The target was the CTCK domain of human cellular communication network factor 6: CQPTFQLSKAEKFVFSGCSSTQSYKPTFCGICLDKRCCIPNKSKMITIQFDCPNEGSFKWKMLWITSCVCQRNCR

The starting design was a 75-residue minibinder: GEIIYFRILYKDEKKLDEKYKIYIGFVFIKASSLEEVKKVIEKRVKKYKDVLLVFFIALKEKDGFNVQYVVFVEQ

Here is the predicted structure of the unmutated complex.
């Protein structure tokens, strides 16, 4: 179960016209060679700080995938 | 909680070697099925021009889904 997408370099995220203060390389789950689903099996919550041009900054929590596994029961 | 992961590929993954911006979004979707969630996310990302790829994570709640999504937009 491999990521289908790897960033060539870390990039900033845009949320509601605001940009993250740091750059990130997120992991995304790919596909399995058989008909099983490649889904997250480990994740953590991270806090991302966003800067807004006219409104200062804010922090936002998002789920961050740290590993993926092939699994039969997909939703 | 239950984590449900999807990706929607709009263009060939080879195009991810080009320039892109990463947008994120968060929305609670009052839905009884993941199919409804998929349709809502597809509608929400139509505001972006030249979408390459969308990843989303849906967390099942009592009467809907908390959805976090990431959109790659070709520059």
């Amino acid at each position: 179960c491999q990521p289908t997408f790897q960033l060539s370099k870390a990039e900033k995220f845009v949320f509601s016209g605001c940009s993250s203060t740091q750059s990130y390389k997120p992991t995304f789950c790919g596909i399995c060679l058989d008909k099983r689903c490649c889904i997250p099996n480990k994740s953590k919550m991270i806090t991302i700080q966003f800067d807004c041009p006219n409104e200062g900054s804010f922090k936002w929590k998002m789920l961050w995938i740290t590993s993926c596994v092939c699994q039969r029961n997909c939703r | 909680g239950e984590i449900i992961y999807f990706r929607i590929l709009y263009k060939d993954e080879k195009k991810l070697d080009e320039k892109y911006k990463i947008y994120i979004g968060f929305v609670f979707i009052k839905a009884s099925s993941l199919e409804e969630v998929k349709k809502v996310i597809e509608k929400r990302v139509k505001k972006y021009k030249d979408v390459l790829l969308v990843f989303f994570i849906a967390l099942k709640e009592k009467d809907g889904f908390n959805v976090q999504y990431v959109v790659f937009v070709e520059q």

Binder strand 2 paired with the target backbone at V14, beside target F13, F15 and W60. The binder's other strands and first helix covered a largely hydrophobic surface that included target F5, L7, F28, P40, L63 and I65. All structures and binding outcomes here were computed, and none was measured.

## Round 1: Y5F/G25W

Binder Y5, on strand 1, rested against target P40 and I65, while G25, on strand 2, grazed target F15. Y5F/G25W was predicted to be strongly unfavorable for binding and was dropped. No reliable pose emerged, and the lost hydroxyl could not be separated from the added bulk as a cause.

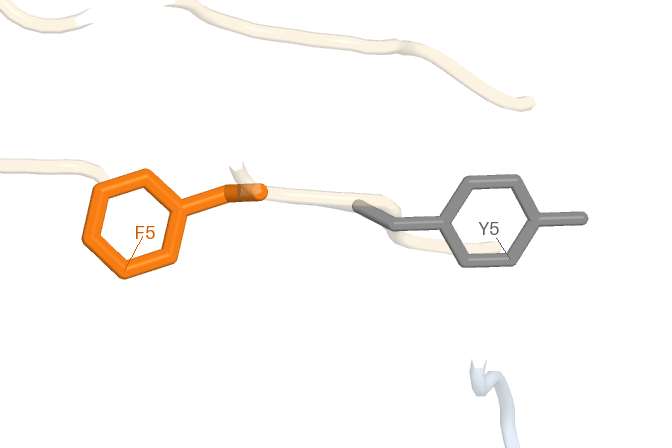
Y5F with the old binder overlaid on the new pose, old side chain gray and new orange; target residues, blue in close-ups, are too distant to appear here. In every panel, a dashed line is a polar contact in that particular model; only those that persist from model to model count as bonds in the text.

## Round 2: Q68I

On strand 4, binder Q68 touched target M62 and L63 and hydrogen-bonded to the L63 backbone. Introducing Q68I brought a steep decline in predicted binding, and the starting design stayed the current lead. The pose became uncertain. An isoleucine side chain cannot form that bond, which suggested that it helped position the binder.

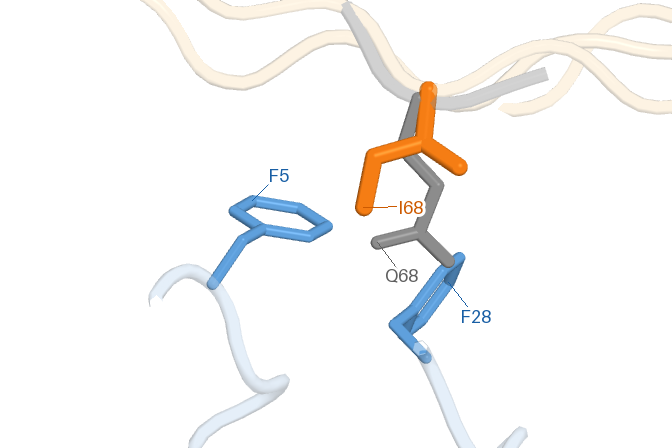
Q68I with target F5 and F28, the old binder overlaid on the new pose.

## Round 3: I24Y/F26L

Binder I24 sat against target F13, F15 and F50, and its strand 2 neighbor F26 against target F15, W60 and M62. With I24Y/F26L, the target was expected to be held far more weakly, so neither was kept. The complex could not be placed reliably. Tyrosine may have crowded the aromatic cluster, although neither mutation was tested alone.

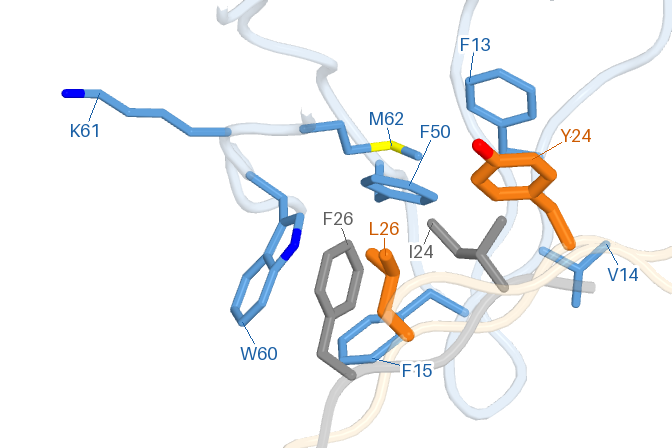
I24Y/F26L with target F13, F15, F50, W60 and M62.

## Round 4: Q68Y/F72I

Q68Y/F72I replaced the binder glutamine bonded to target L63 and a strand 4 ring touching target F5, L7 and F28. The modelled verdict was probable impairment, and the current lead stood. Y68 lay against target W60, M62 and L63 without the hydrogen bond, and the smaller I72 missed target L7. Either loss could have contributed.

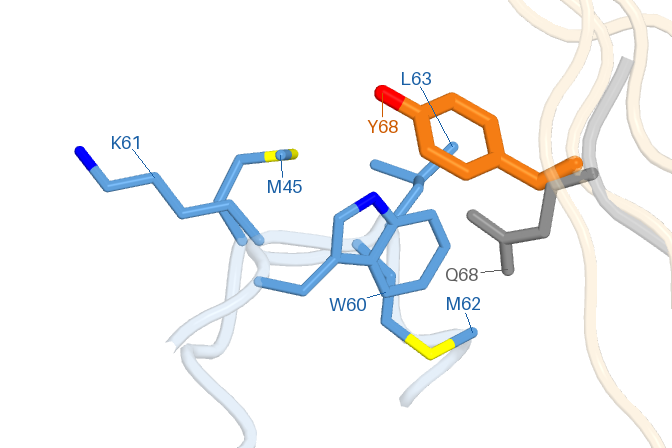
Q68Y with target M45, W60, M62 and L63.

## Round 5: Y5I/F26S

Y5I/F26S removed two binder rings, one from target P40 and I65 and the other from target F15, W60 and M62. The pair was computed to be highly unfavorable for binding and was set aside. Without a dependable pose, the contacts offered no explanation.

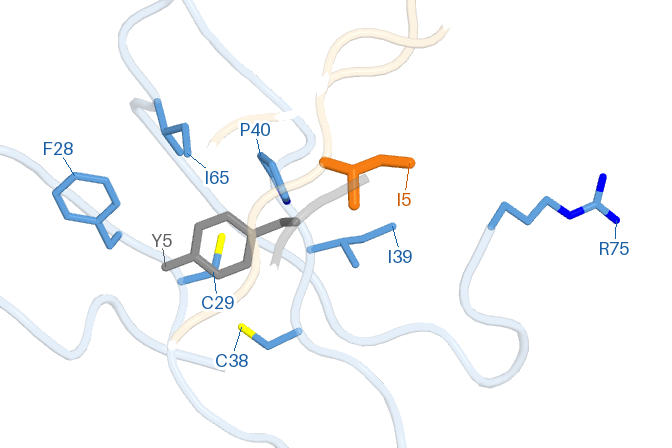
Y5I with target F28, C29, P40 and I65.

## Round 6: Y20L/I24N

On strand 2, binder Y20 touched target L7, and I24 met the target's F13, F15 and F50 cluster. Introducing Y20L/I24N gave a large decline in predicted binding, and neither was retained. No trustworthy pose resulted. A polar amide among aromatic rings was a plausible cost, though Y20L may have contributed.

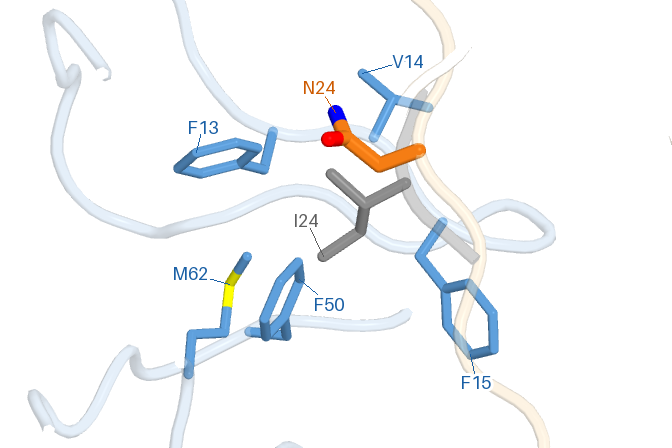
I24N with target F13, F15 and F50.

## Round 7: Y5Q

Y5Q put a flexible amide in place of the binder ring lying on target P40 and I65. With this mutation, the target was predicted to be held more tightly, and the variant became the current lead. Q5 touched target F28, C29 and P40 and hydrogen-bonded to the C29 backbone, probably giving strand 1 a directional anchor. Binder I3 also reached target P40, and binder I22 reached target P26.

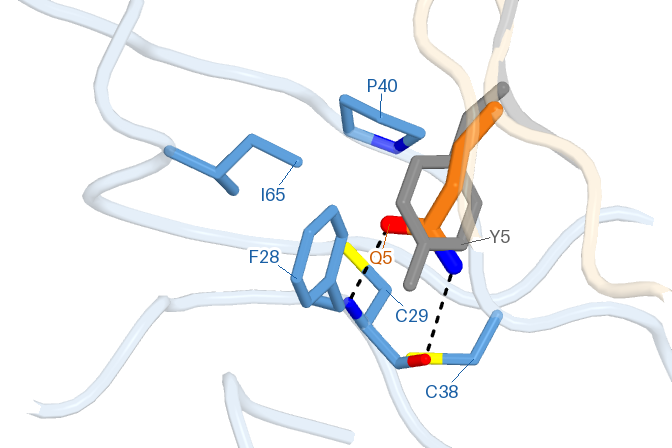
Y5Q with target F28, C29, P40 and I65.

## Round 8: F26R/L53Y

Binder F26 covered target F15, W60 and M62, while L53, on strand 3, met target F5. F26R/L53Y was modelled as a probable impairment and was not carried forward. R26 kept target W60 and bonded to the target K61 backbone, and Y53 still touched target F5. Binder K19 now sat near target K9, so repulsion may have contributed, but neither mutation could be singled out.

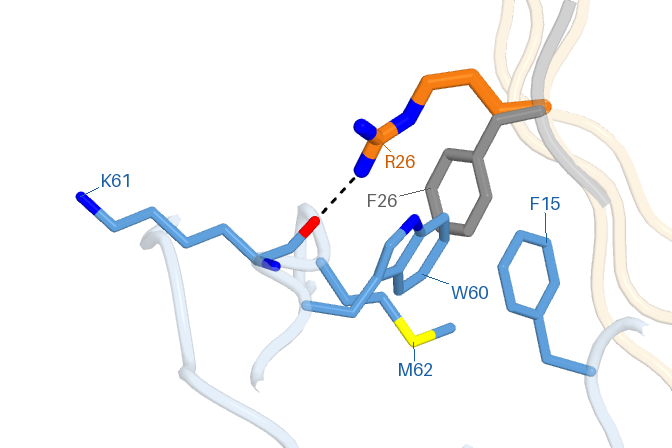
F26R with target F15, W60, K61 and M62.

## Round 9: F6L/L34E

Binder F6, on strand 1, had no consistent partner, and L34, on helix 2, only brushed target R75. F6L/L34E was predicted to be neutral for binding, leaving the current lead in place. E34 formed a salt bridge with target R75 while binder E2 lost its own, apparently trading one charge pair for another.

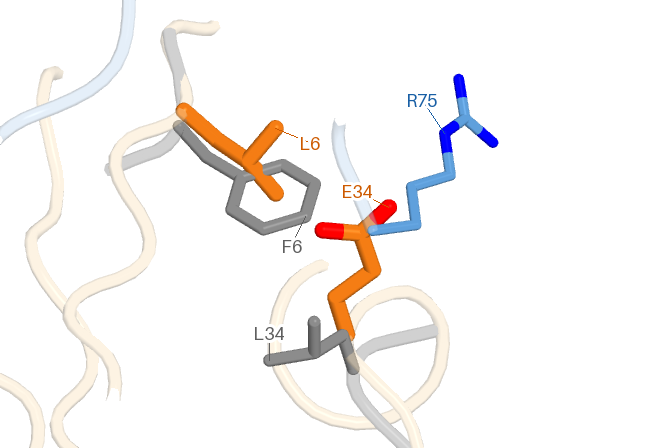
F6L/L34E with target R75.

## Round 10: E2D

Binder E2, in a loop, held a salt bridge with target R75. Introducing E2D produced no real shift in computed binding, and glutamate stayed. The shorter D2 lost the contact, but binder E35 paired with target R75 and may have compensated.

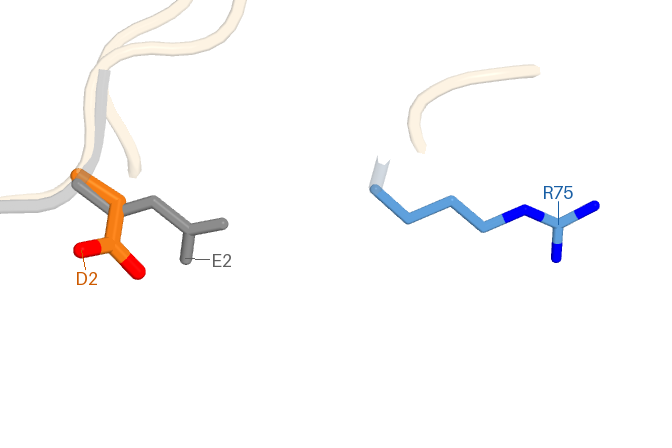
E2D with target R75.

## Round 11: L34Q

L34Q placed a neutral amide where the binder leucine had skimmed target R75. The target was expected to be held about equally tightly, and the mutation was not adopted. Q34 scarcely reached target C74, consistent with a peripheral position.

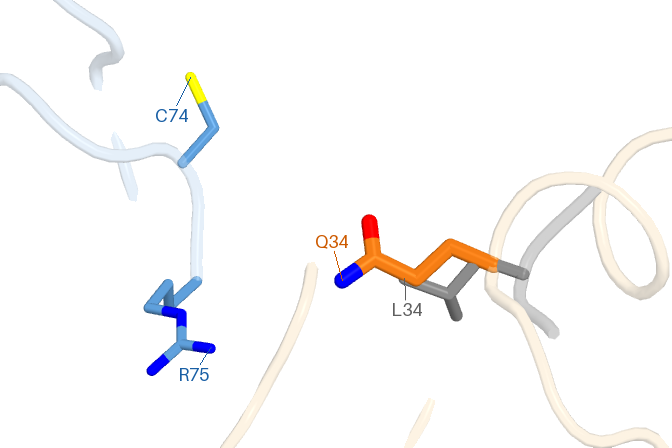
L34Q with target C74 and R75.

## Round 12: F6Y/F26S

Binder F6 lacked a lasting contact, whereas F26 met target F15, W60 and M62. F6Y/F26S was modelled as a probable wash, so the current lead remained. Y6 found no partner, and S26 retained only target W60. The ring at binder position 26 therefore seemed dispensable in this background.

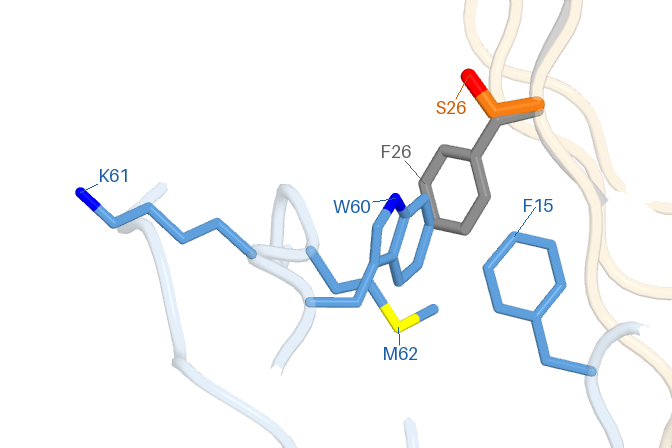
F26S with target F15, W60 and M62.

## Round 13: F6R/D17E

Neither binder F6 nor D17, on helix 1, engaged the target consistently. F6R/D17E was predicted to be favorable for binding, and both joined Y5Q in the current lead. R6 hydrogen-bonded to the backbone of target R75, while E17 had no regular partner. Arginine's long reach and donor groups offered a likely explanation, but its effect was not isolated.

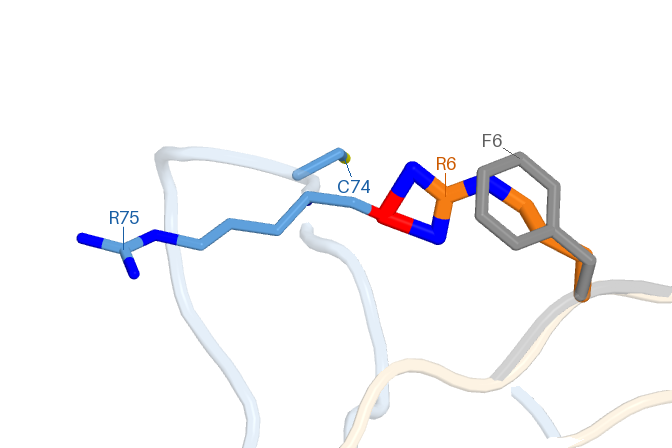
F6R with target C74 and R75.

## Round 14: F55N

On strand 3, binder F55 lay against target F5 and F28. Introducing F55N left predicted binding essentially unchanged, and phenylalanine was kept. N55 still touched target F28, but both it and binder L16 lost target F5. The contacts did not explain why this cost so little.

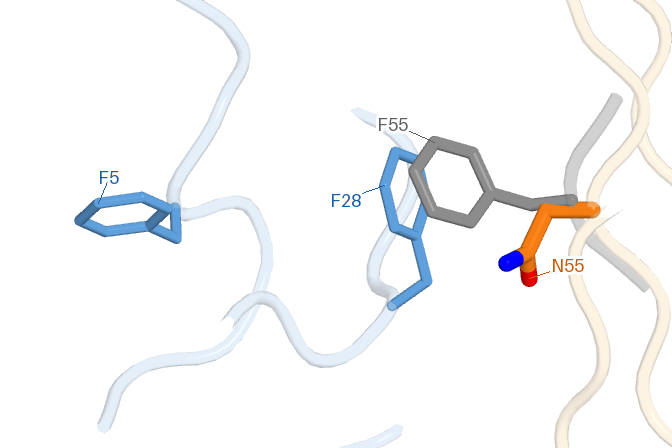
F55N with target F5 and F28.

## Round 15: I3Y/F26E

Binder I3, on strand 1, touched target P40 and L63, and F26 still faced target F15, W60 and M62. With I3Y/F26E, the modelled grip on the target was about as tight, and the current lead was unchanged. Y3 kept only target L63, while E26 touched and hydrogen-bonded to target W60, perhaps offsetting the lost packing.

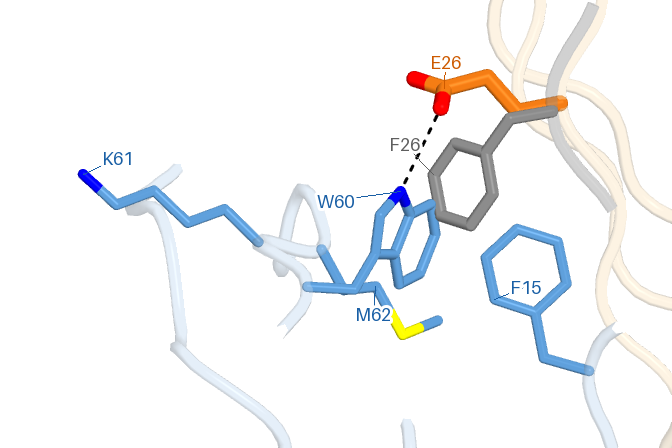
F26E with target F15, W60 and M62.

## Round 16: Y20V/F26S

Binder Y20 by now rested on target E11, and F26 on target F15, W60 and M62. The computed verdict on Y20V/F26S was probable improvement, and both were kept. V20 merely grazed target L7 and E11, as S26 did target F15 and W60. However, binder I24 shifted from target F15 and F50 to W60, binder Q68 also reached W60, and binder I57 regained target L63. Smaller side chains may have let the sheet settle differently, though neither mutation could take sole credit.

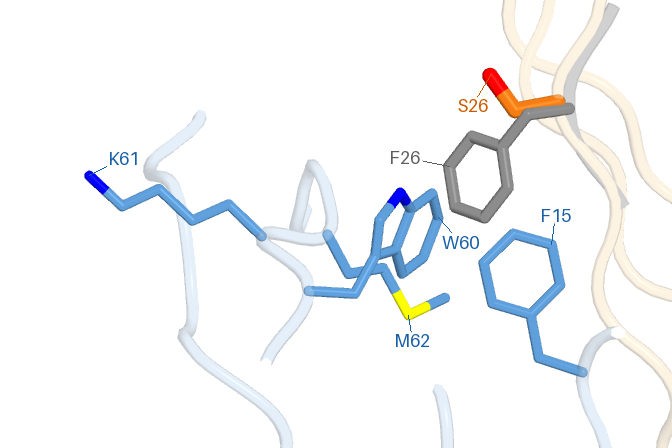
F26S with target F15, W60, K61 and M62.

## What the target wanted

The best design overall carried Y5Q/F6R/D17E/Y20V/F26S and was predicted to bind far better than the start, with a confidently modelled interface: GEIIQRRILYKDEKKLEEKVKIYIGSVFIKASSLEEVKKVIEKRVKKYKDVLLVFFIALKEKDGFNVQYVVFVEQ

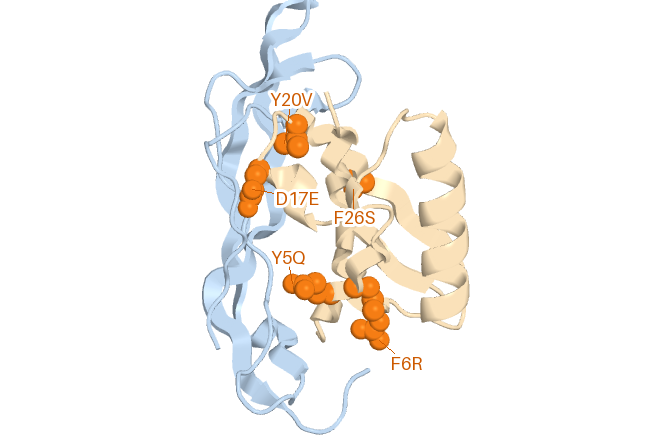
The final complex, with the target pale blue, the binder pale orange and side chains that differ from the start as orange spheres.

The predictions favored a hydrophobic sheet face secured by hydrogen bonds to the target backbone. Binder positions 5 and 68 did best as glutamines, bonding to target C29 and L63 respectively, and both had support from single mutations. Binder R6 added a bond to target R75. Binder I22 and I24 paired with target V14 through their backbones and set aliphatic side chains against target F13. Binder L16, L53, V70 and F72 covered the target's F5, L7 and F28 patch, while binder I57 met target L63 and I65.

Small residues were favored together at binder positions 20 and 26, and position 55 tolerated asparagine. Rearranging acidic partners around target R75 brought no predicted gain. The clearest thing to avoid was replacing binder Q68 with a side chain that lost its bond. On the weaker evidence of paired mutations, the predictions also disfavored phenylalanine or isoleucine at binder position 5, tyrosine or asparagine at 24, and F26R/L53Y.